The target is an MmcQ/YjbR family DNA-binding protein from Pseudomonadota. The site is formed mostly by loops and mixes aromatic side chains with positively charged ones. The binder is a nanobody, and residues are numbered sequentially along each chain, not by an antibody scheme. All structures and binding effects here are computed, not measured.

Target sequence: MITRSEIFDYAEKKFDAKPDYPFEKFPHYAVLRHSDDDRWFGLVMDVAKDKLGLDGEGTVEVIDIKCHPQKVDDLKSKPGFRPAYHMNKEHWLTVVLDGSVSKDELFALLDESYELTK

Starting nanobody, the initial running best: EVQLVESGGRLVRTGGSLRLSCAASGSVSDINLMGWFRQAPGKEREVVALIFIDDGDTWHADFVKGRFTISRDNAKNTVYLQMNSLKPEDTAVYYCAAFSFDRFKYYWGQGTQVTVSS

The two are predicted to dock like this:
Amino acid sequence: MITRSEIFDYAEKKFDAKPDYPFEKFPHYAVLRHSDDDRWFGLVMDVAKDKLGLDGEGTVEVIDIKCHPQKVDDLKSKPGFRPAYHMNKEHWLTVVLDGSVSKDELFALLDESYELTK
Amino acid sequence: EVQLVESGGRLVRTGGSLRLSCAASGSVSDINLMGWFRQAPGKEREVVALIFIDDGDTWHADFVKGRFTISRDNAKNTVYLQMNSLKPEDTAVYYCAAFSFDRFKYYWGQGTQVTVSS
Repeated sequence: MITRSEIFDYAEKKFDAKPDYPFEKFPHYAVLRHSDDDRWFGLVMDVAKDKLGLDGEGTVEVIDIKCHPQKVDDLKSKPGFRPAYHMNKEHWLTVVLDGSVSKDELFALLDESYELTK
Repeated sequence: EVQLVESGGRLVRTGGSLRLSCAASGSVSDINLMGWFRQAPGKEREVVALIFIDDGDTWHADFVKGRFTISRDNAKNTVYLQMNSLKPEDTAVYYCAAFSFDRFKYYWGQGTQVTVSS
């Protein structure tokens, strides 16, 4: 099961992007942004399961990534994916960090998000 | 651009109630978060309450919890702040704010004065 720390390590090594926490009142919301223009390519959050239509109590870690609209439509109802939480639902997708999406698949999606937000 | 117009600020007595309104217009489709901030003379602007546009989830500062309620009328792009049990400490200029995650940009209204008398 991939962790936010592993995602942050990947983003730093590959994109020279470090997480920052611009929301004082939502201290667990971490943003991955381009170093040259501050545009977002990832938003990591701790989200109540019922907000995502998931069974069980408590919260789950997620990452929002930018994605082509057709791919959003293809994936948003599949295991480990949900319509984007808080971000634009046409162009962003929520990935649930519960082990149902592999590390390799998530990093590929993060790479695509980085390229789409250039 | 986004324009925010506040209304409803006035003089009220301690223990009284007041409802502030903020109408949003212009390029509002990419606004993710709206809220109310306040600034008393000689103090820094501080967040009072926030509302997420996608699901209506709210956050209230501890100093107003139980007394103030943020809400939204989706049909009119209008955000409200219901202020009950007002105290002299609530005296401030109240500002409506909107935030776009994609643009990493705040938009601010001109402010409306609330004065709470003993």

## Candidate 1

Problem: What follows from D57S in CDR2 with F101Y in CDR3?

Solution: The pair is expected to hurt. It removes D57's salt bridge to target K51 and adds a hydroxyl to a ring lying against target F23, W40 and M87. No reliable pose emerges, and either change could be responsible.

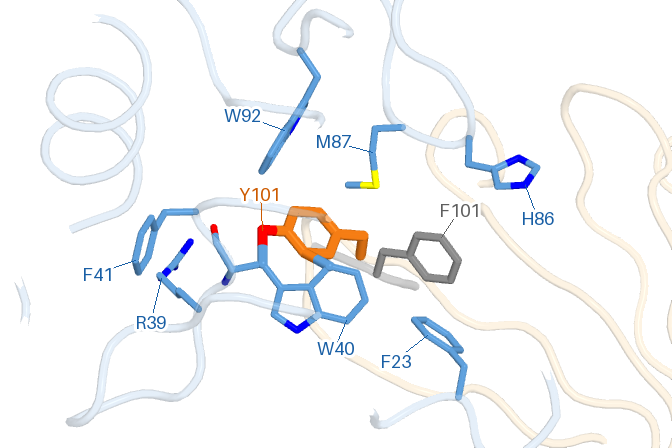
F101Y, with the old side chain gray, the new one orange, and target residues including F23, W40 and M87 blue. Each close-up shows one of several predicted models, with close polar atoms joined by dashes; the discussion ignores those that don't recur across predictions.

## Candidate 2

Problem: How do F52H and D55M, both in CDR2, fare?

Solution: The modelled interaction gets much weaker, with no dependable pose. Binder F52 originally rests against target F26 and H86, while binder D55 only grazes the site. The more polar histidine may suit that aromatic patch poorly.

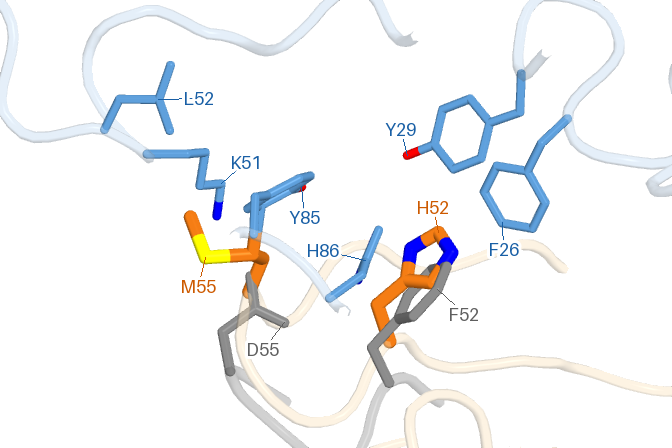
F52H and D55M with target F26, Y85 and H86.

## Candidate 3

Problem: What if D55M is paired with F52L?

Solution: This is expected to reduce affinity, though less severely than the histidine version. Leucine may preserve some hydrophobic contact with target F26, but the pose is too uncertain to tell.

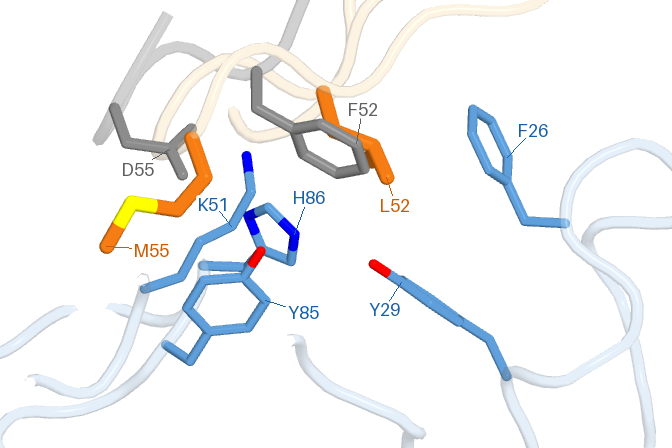
F52L and D55M with target F26, Y85 and H86.

## Candidate 4

Problem: What does F99I do in CDR3?

Solution: Predicted affinity is about the same, so the start remains the running best. Isoleucine loses the ring's contact with target F23, perhaps offset by a new salt bridge from binder D102 to target K66.

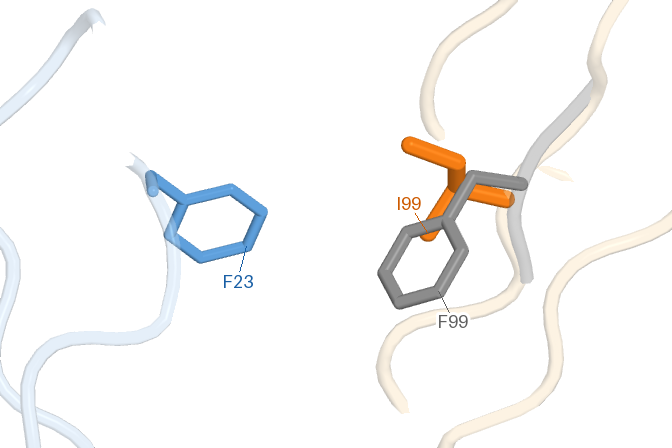
F99I with target F23.

## Candidate 5

Problem: How does D54A in CDR2 fare?

Solution: The modelled interaction hardly shifts, and the change is not kept. Alanine still touches target H86 but gives up hydrogen bonds to it and a salt bridge to target K89. Binder N32 also loses its bond to H86, while binder D55 forms new ones, possibly compensating.

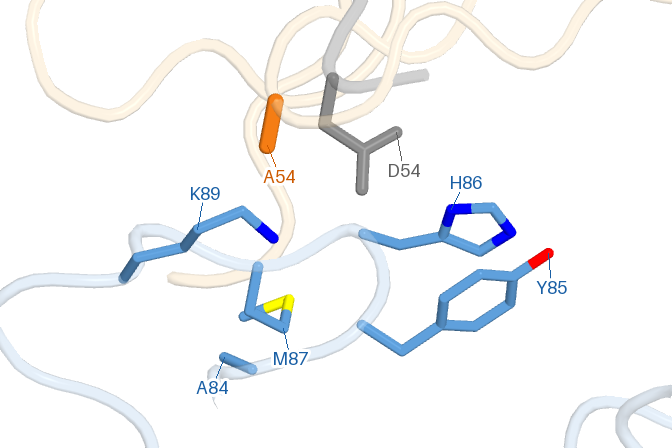
D54A with target H86 and K89.

## Candidate 6

Problem: What comes of F52V with D57Y in CDR2?

Solution: They are expected to hurt badly, and the binder cannot be placed reliably. Valine offers less surface to target F26 and H86, and tyrosine has no charge to pair with target K51. Both losses may contribute.

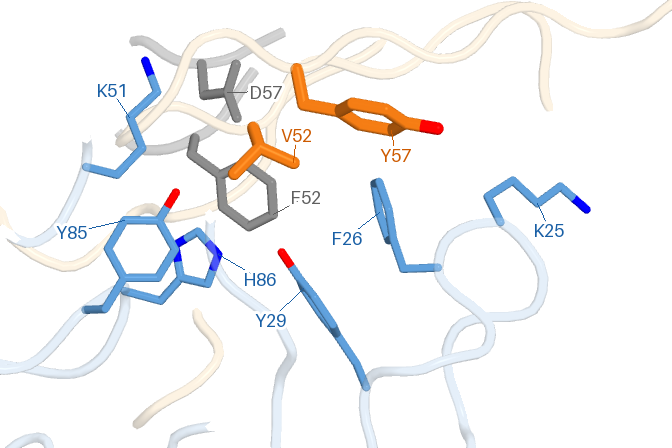
F52V and D57Y with target F26, K51 and H86.

## Candidate 7

Problem: How do F99E and F101M in CDR3 fare?

Solution: The modelled interaction gets weaker, leaving the pose uncertain. Both original rings touch target F23, and a carboxylate and a flexible methionine may cover that hydrophobic surface less well.

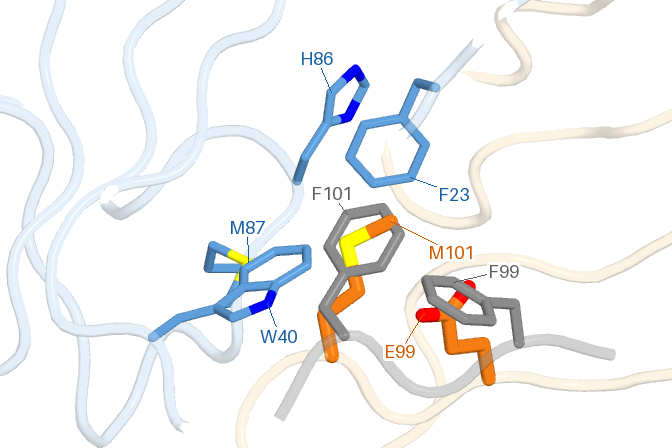
F99E and F101M with target F23, W40 and M87.

## Candidate 8

Problem: What does F104Q do in CDR3?

Solution: Little effect on affinity is expected, and the start stays. The ring's packing against target P22, R33 and W40 gives way to hydrogen bonds with R33 and W40, with W40 packing retained. Binder D55 gains contact with target Y85, while binder F99 loses target F23. The exchanges appear to balance.

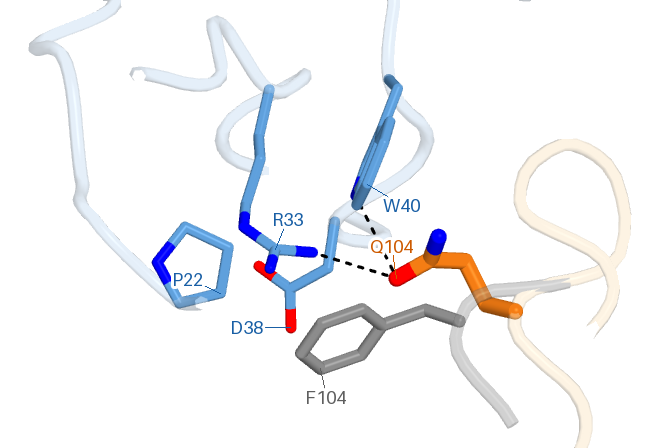
F104Q with target P22, R33 and W40.

## Candidate 9

Problem: What follows from D54F in CDR2?

Solution: It is expected to enhance affinity and becomes the running best. Aspartate's polar links to target H86 and K89 are replaced by a ring lying across target H86, M87 and N88. Binder D55 now hydrogen-bonds to H86 and touches target Y85, so the gain plausibly comes from broader packing while H86 keeps a polar partner.

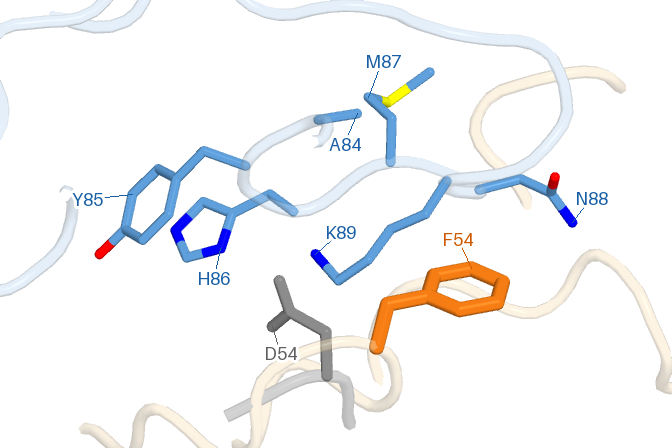
D54F with target H86, M87, N88 and K89.

## Candidate 10

Problem: With F54 in place, what do F52Q in CDR2 and F101L in CDR3 do?

Solution: The modelled interaction gets far weaker, with no trustworthy pose. One lost ring covers target F26 and H86, the other target F23, W40, L43 and M87. Removing both probably strips away central packing.

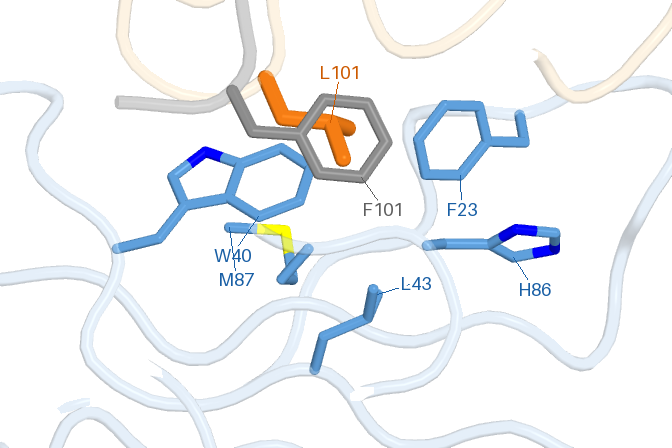
F101L with target F23, W40, L43 and M87.

## Candidate 11

Problem: How does D57W in CDR2 fare?

Solution: It is expected to hurt. In the running best, D57 makes a salt bridge to target K51 and a hydrogen bond to target Y85. Tryptophan lies against target F26 and H86, which apparently cannot replace those polar links.

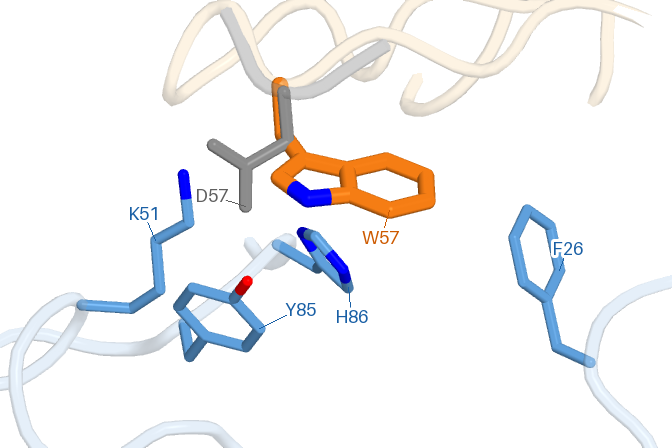
D57W with target F26, K51, Y85 and H86.

## Candidate 12

Problem: What does F104Y do in CDR3?

Solution: Predicted affinity stays roughly level, and the change is set aside. Tyrosine keeps the ring's packing with target R33 and W40, loses touch with target D38, and adds no hydrogen bond.

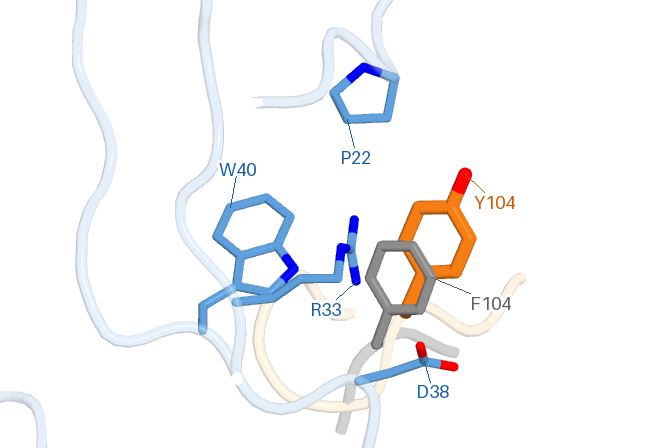
F104Y with target R33, D38 and W40.

## Candidate 13

Problem: What comes of D55I in CDR2 with F101I in CDR3?

Solution: They are expected to reduce affinity sharply, and no convincing pose remains. Isoleucine cannot make D55's side-chain hydrogen bonds to target H86, and it probably fills the space beside target F23 and W40 less well than binder F101.

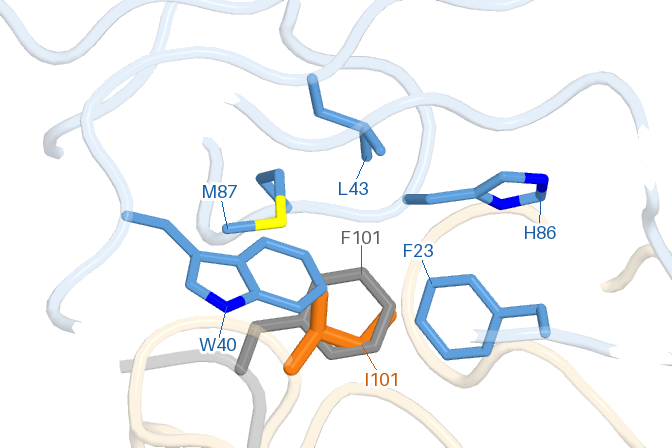
F101I with target F23, W40, L43 and M87.

## Candidate 14

Problem: How does D57T in CDR2 fare?

Solution: The modelled interaction gets weaker. Threonine touches target H86 but loses the links to target K51 and Y85. Binder D55 also loses Y85, and binder F99 and F104 lose target W40. Since small and large neutral replacements both fall short, aspartate's charge likely matters.

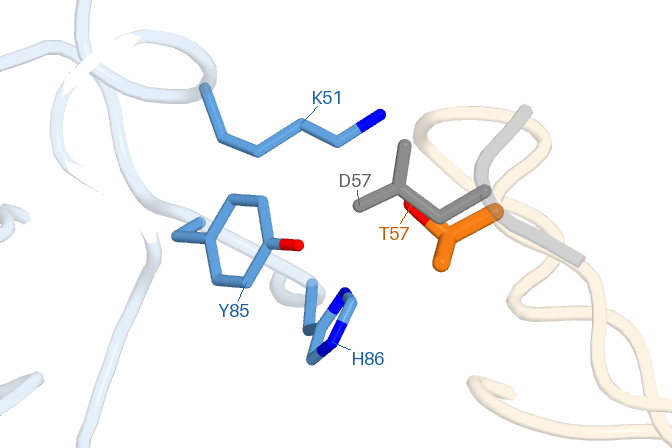
D57T with target K51, Y85 and H86.

## Candidate 15

Problem: What follows from F54S in CDR2 with D102E in CDR3?

Solution: The modelled interaction is about as strong as before, so neither is kept. Serine trades ring packing for hydrogen bonds to the backbone of target H86 and M87. Glutamate forms a salt bridge to target K66, whereas D102 only brushes the site. A loss and a gain may cancel.

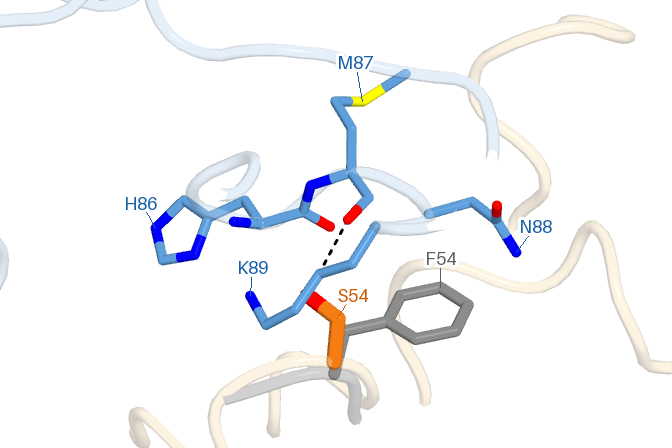
F54S with target H86, M87 and N88.

## Candidate 16

Problem: What does F104D do in CDR3?

Solution: It is expected to help and joins F54 in the running best. Packing against target R33, D38 and W40 gives way to a salt bridge with R33 and a hydrogen bond with W40. Neutral glutamine and tyrosine bring no clear gain here, suggesting that charge makes the difference.

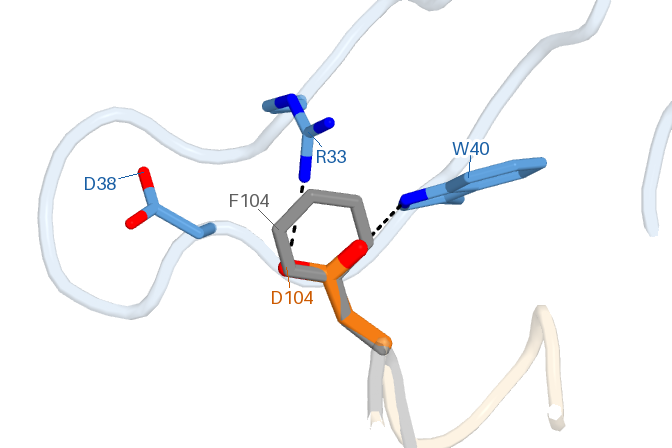
F104D with target R33, D38 and W40.

## Candidate 17

Problem: How do F99L and D102E in CDR3 fare?

Solution: The modelled interaction gets stronger, and both carry forward. Leucine keeps contact with target F23 but loses target W40. Where D102 skims the surface, E102 forms salt bridges to target R39 and K66, rests against target W92, and shares a backbone hydrogen bond with W40. Its longer reach is a plausible explanation, though neither change is tested alone.

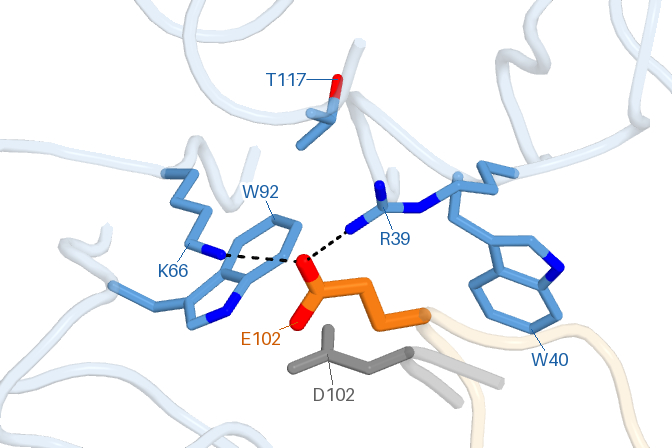
D102E with target R39, W40, K66 and W92.

## Candidate 18

Problem: What comes of S100E with Y106K in CDR3?

Solution: They are expected to enhance affinity, giving a new running best. Neither position touches the target consistently, before or after. Binder E102 gains contact with target T117, while binder R103 sits near the similarly charged target R39. These contacts do not clearly explain the gain.

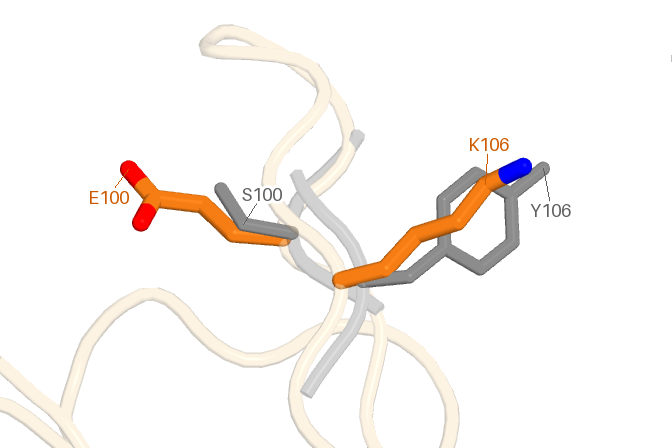
S100E and Y106K, with no target residue near enough to draw.

## Candidate 19

Problem: What follows from F54E in CDR2 with D104S in CDR3?

Solution: The pair is expected to hurt. Glutamate still touches target H86, M87 and N88, and serine hydrogen-bonds to target R33 and W40, but the R33 salt bridge disappears. Binder F101 and E102 lose target L43 and T117, respectively. These losses may outweigh a new salt bridge between binder D55 and target K89.

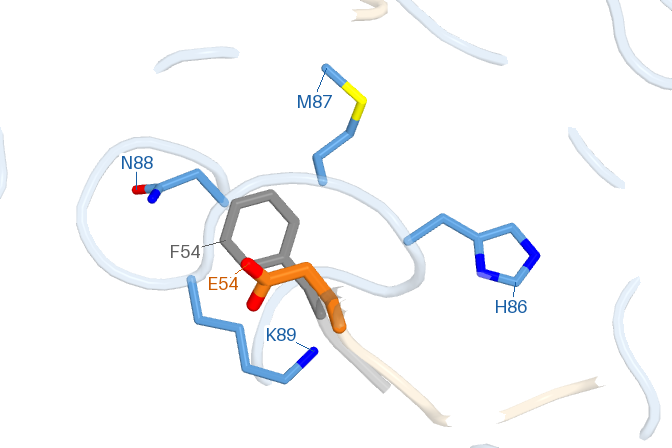
F54E with target H86, M87, N88 and K89.

## The overall best

Candidate 18 carries D54F, F99L, S100E, D102E, F104D and Y106K. Its interface is confidently predicted, and its modelled interaction is much stronger than that of the start.

Final sequence: EVQLVESGGRLVRTGGSLRLSCAASGSVSDINLMGWFRQAPGKEREVVALIFIFDGDTWHADFVKGRFTISRDNAKNTVYLQMNSLKPEDTAVYYCAALEFERDKKYWGQGTQVTVSS

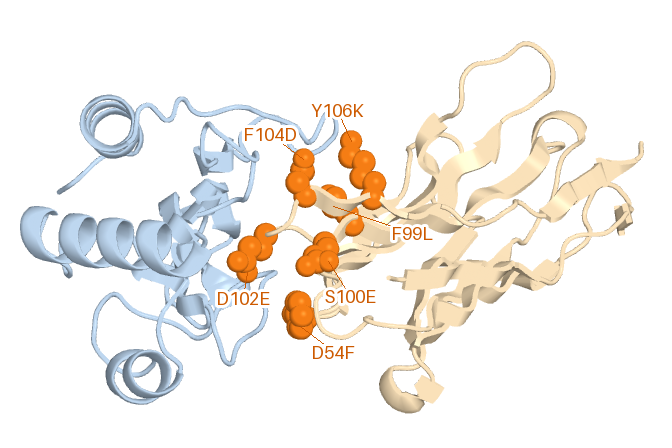
The final complex, with the target pale blue, the binder pale orange, and side chains that differ from the start as orange spheres.

## What this target wants

The predictions favor phenylalanines at binder positions 52, 54 and 101, covering target F23, F26, W40 and the H86 to N88 loop. Position 99 accommodates phenylalanine, isoleucine or leucine.

Around this packing, they favor acidic side chains: binder D55 for target H86, D57 for target K51 and Y85, E102 for target R39 and K66, and D104 for target R33 and W40. Binder E100 and K106 are favored as a pair, for unclear reasons.

They argue against neutral residues at position 57 and against replacing binder F52 or F101, although those two rings are only ever changed alongside another residue.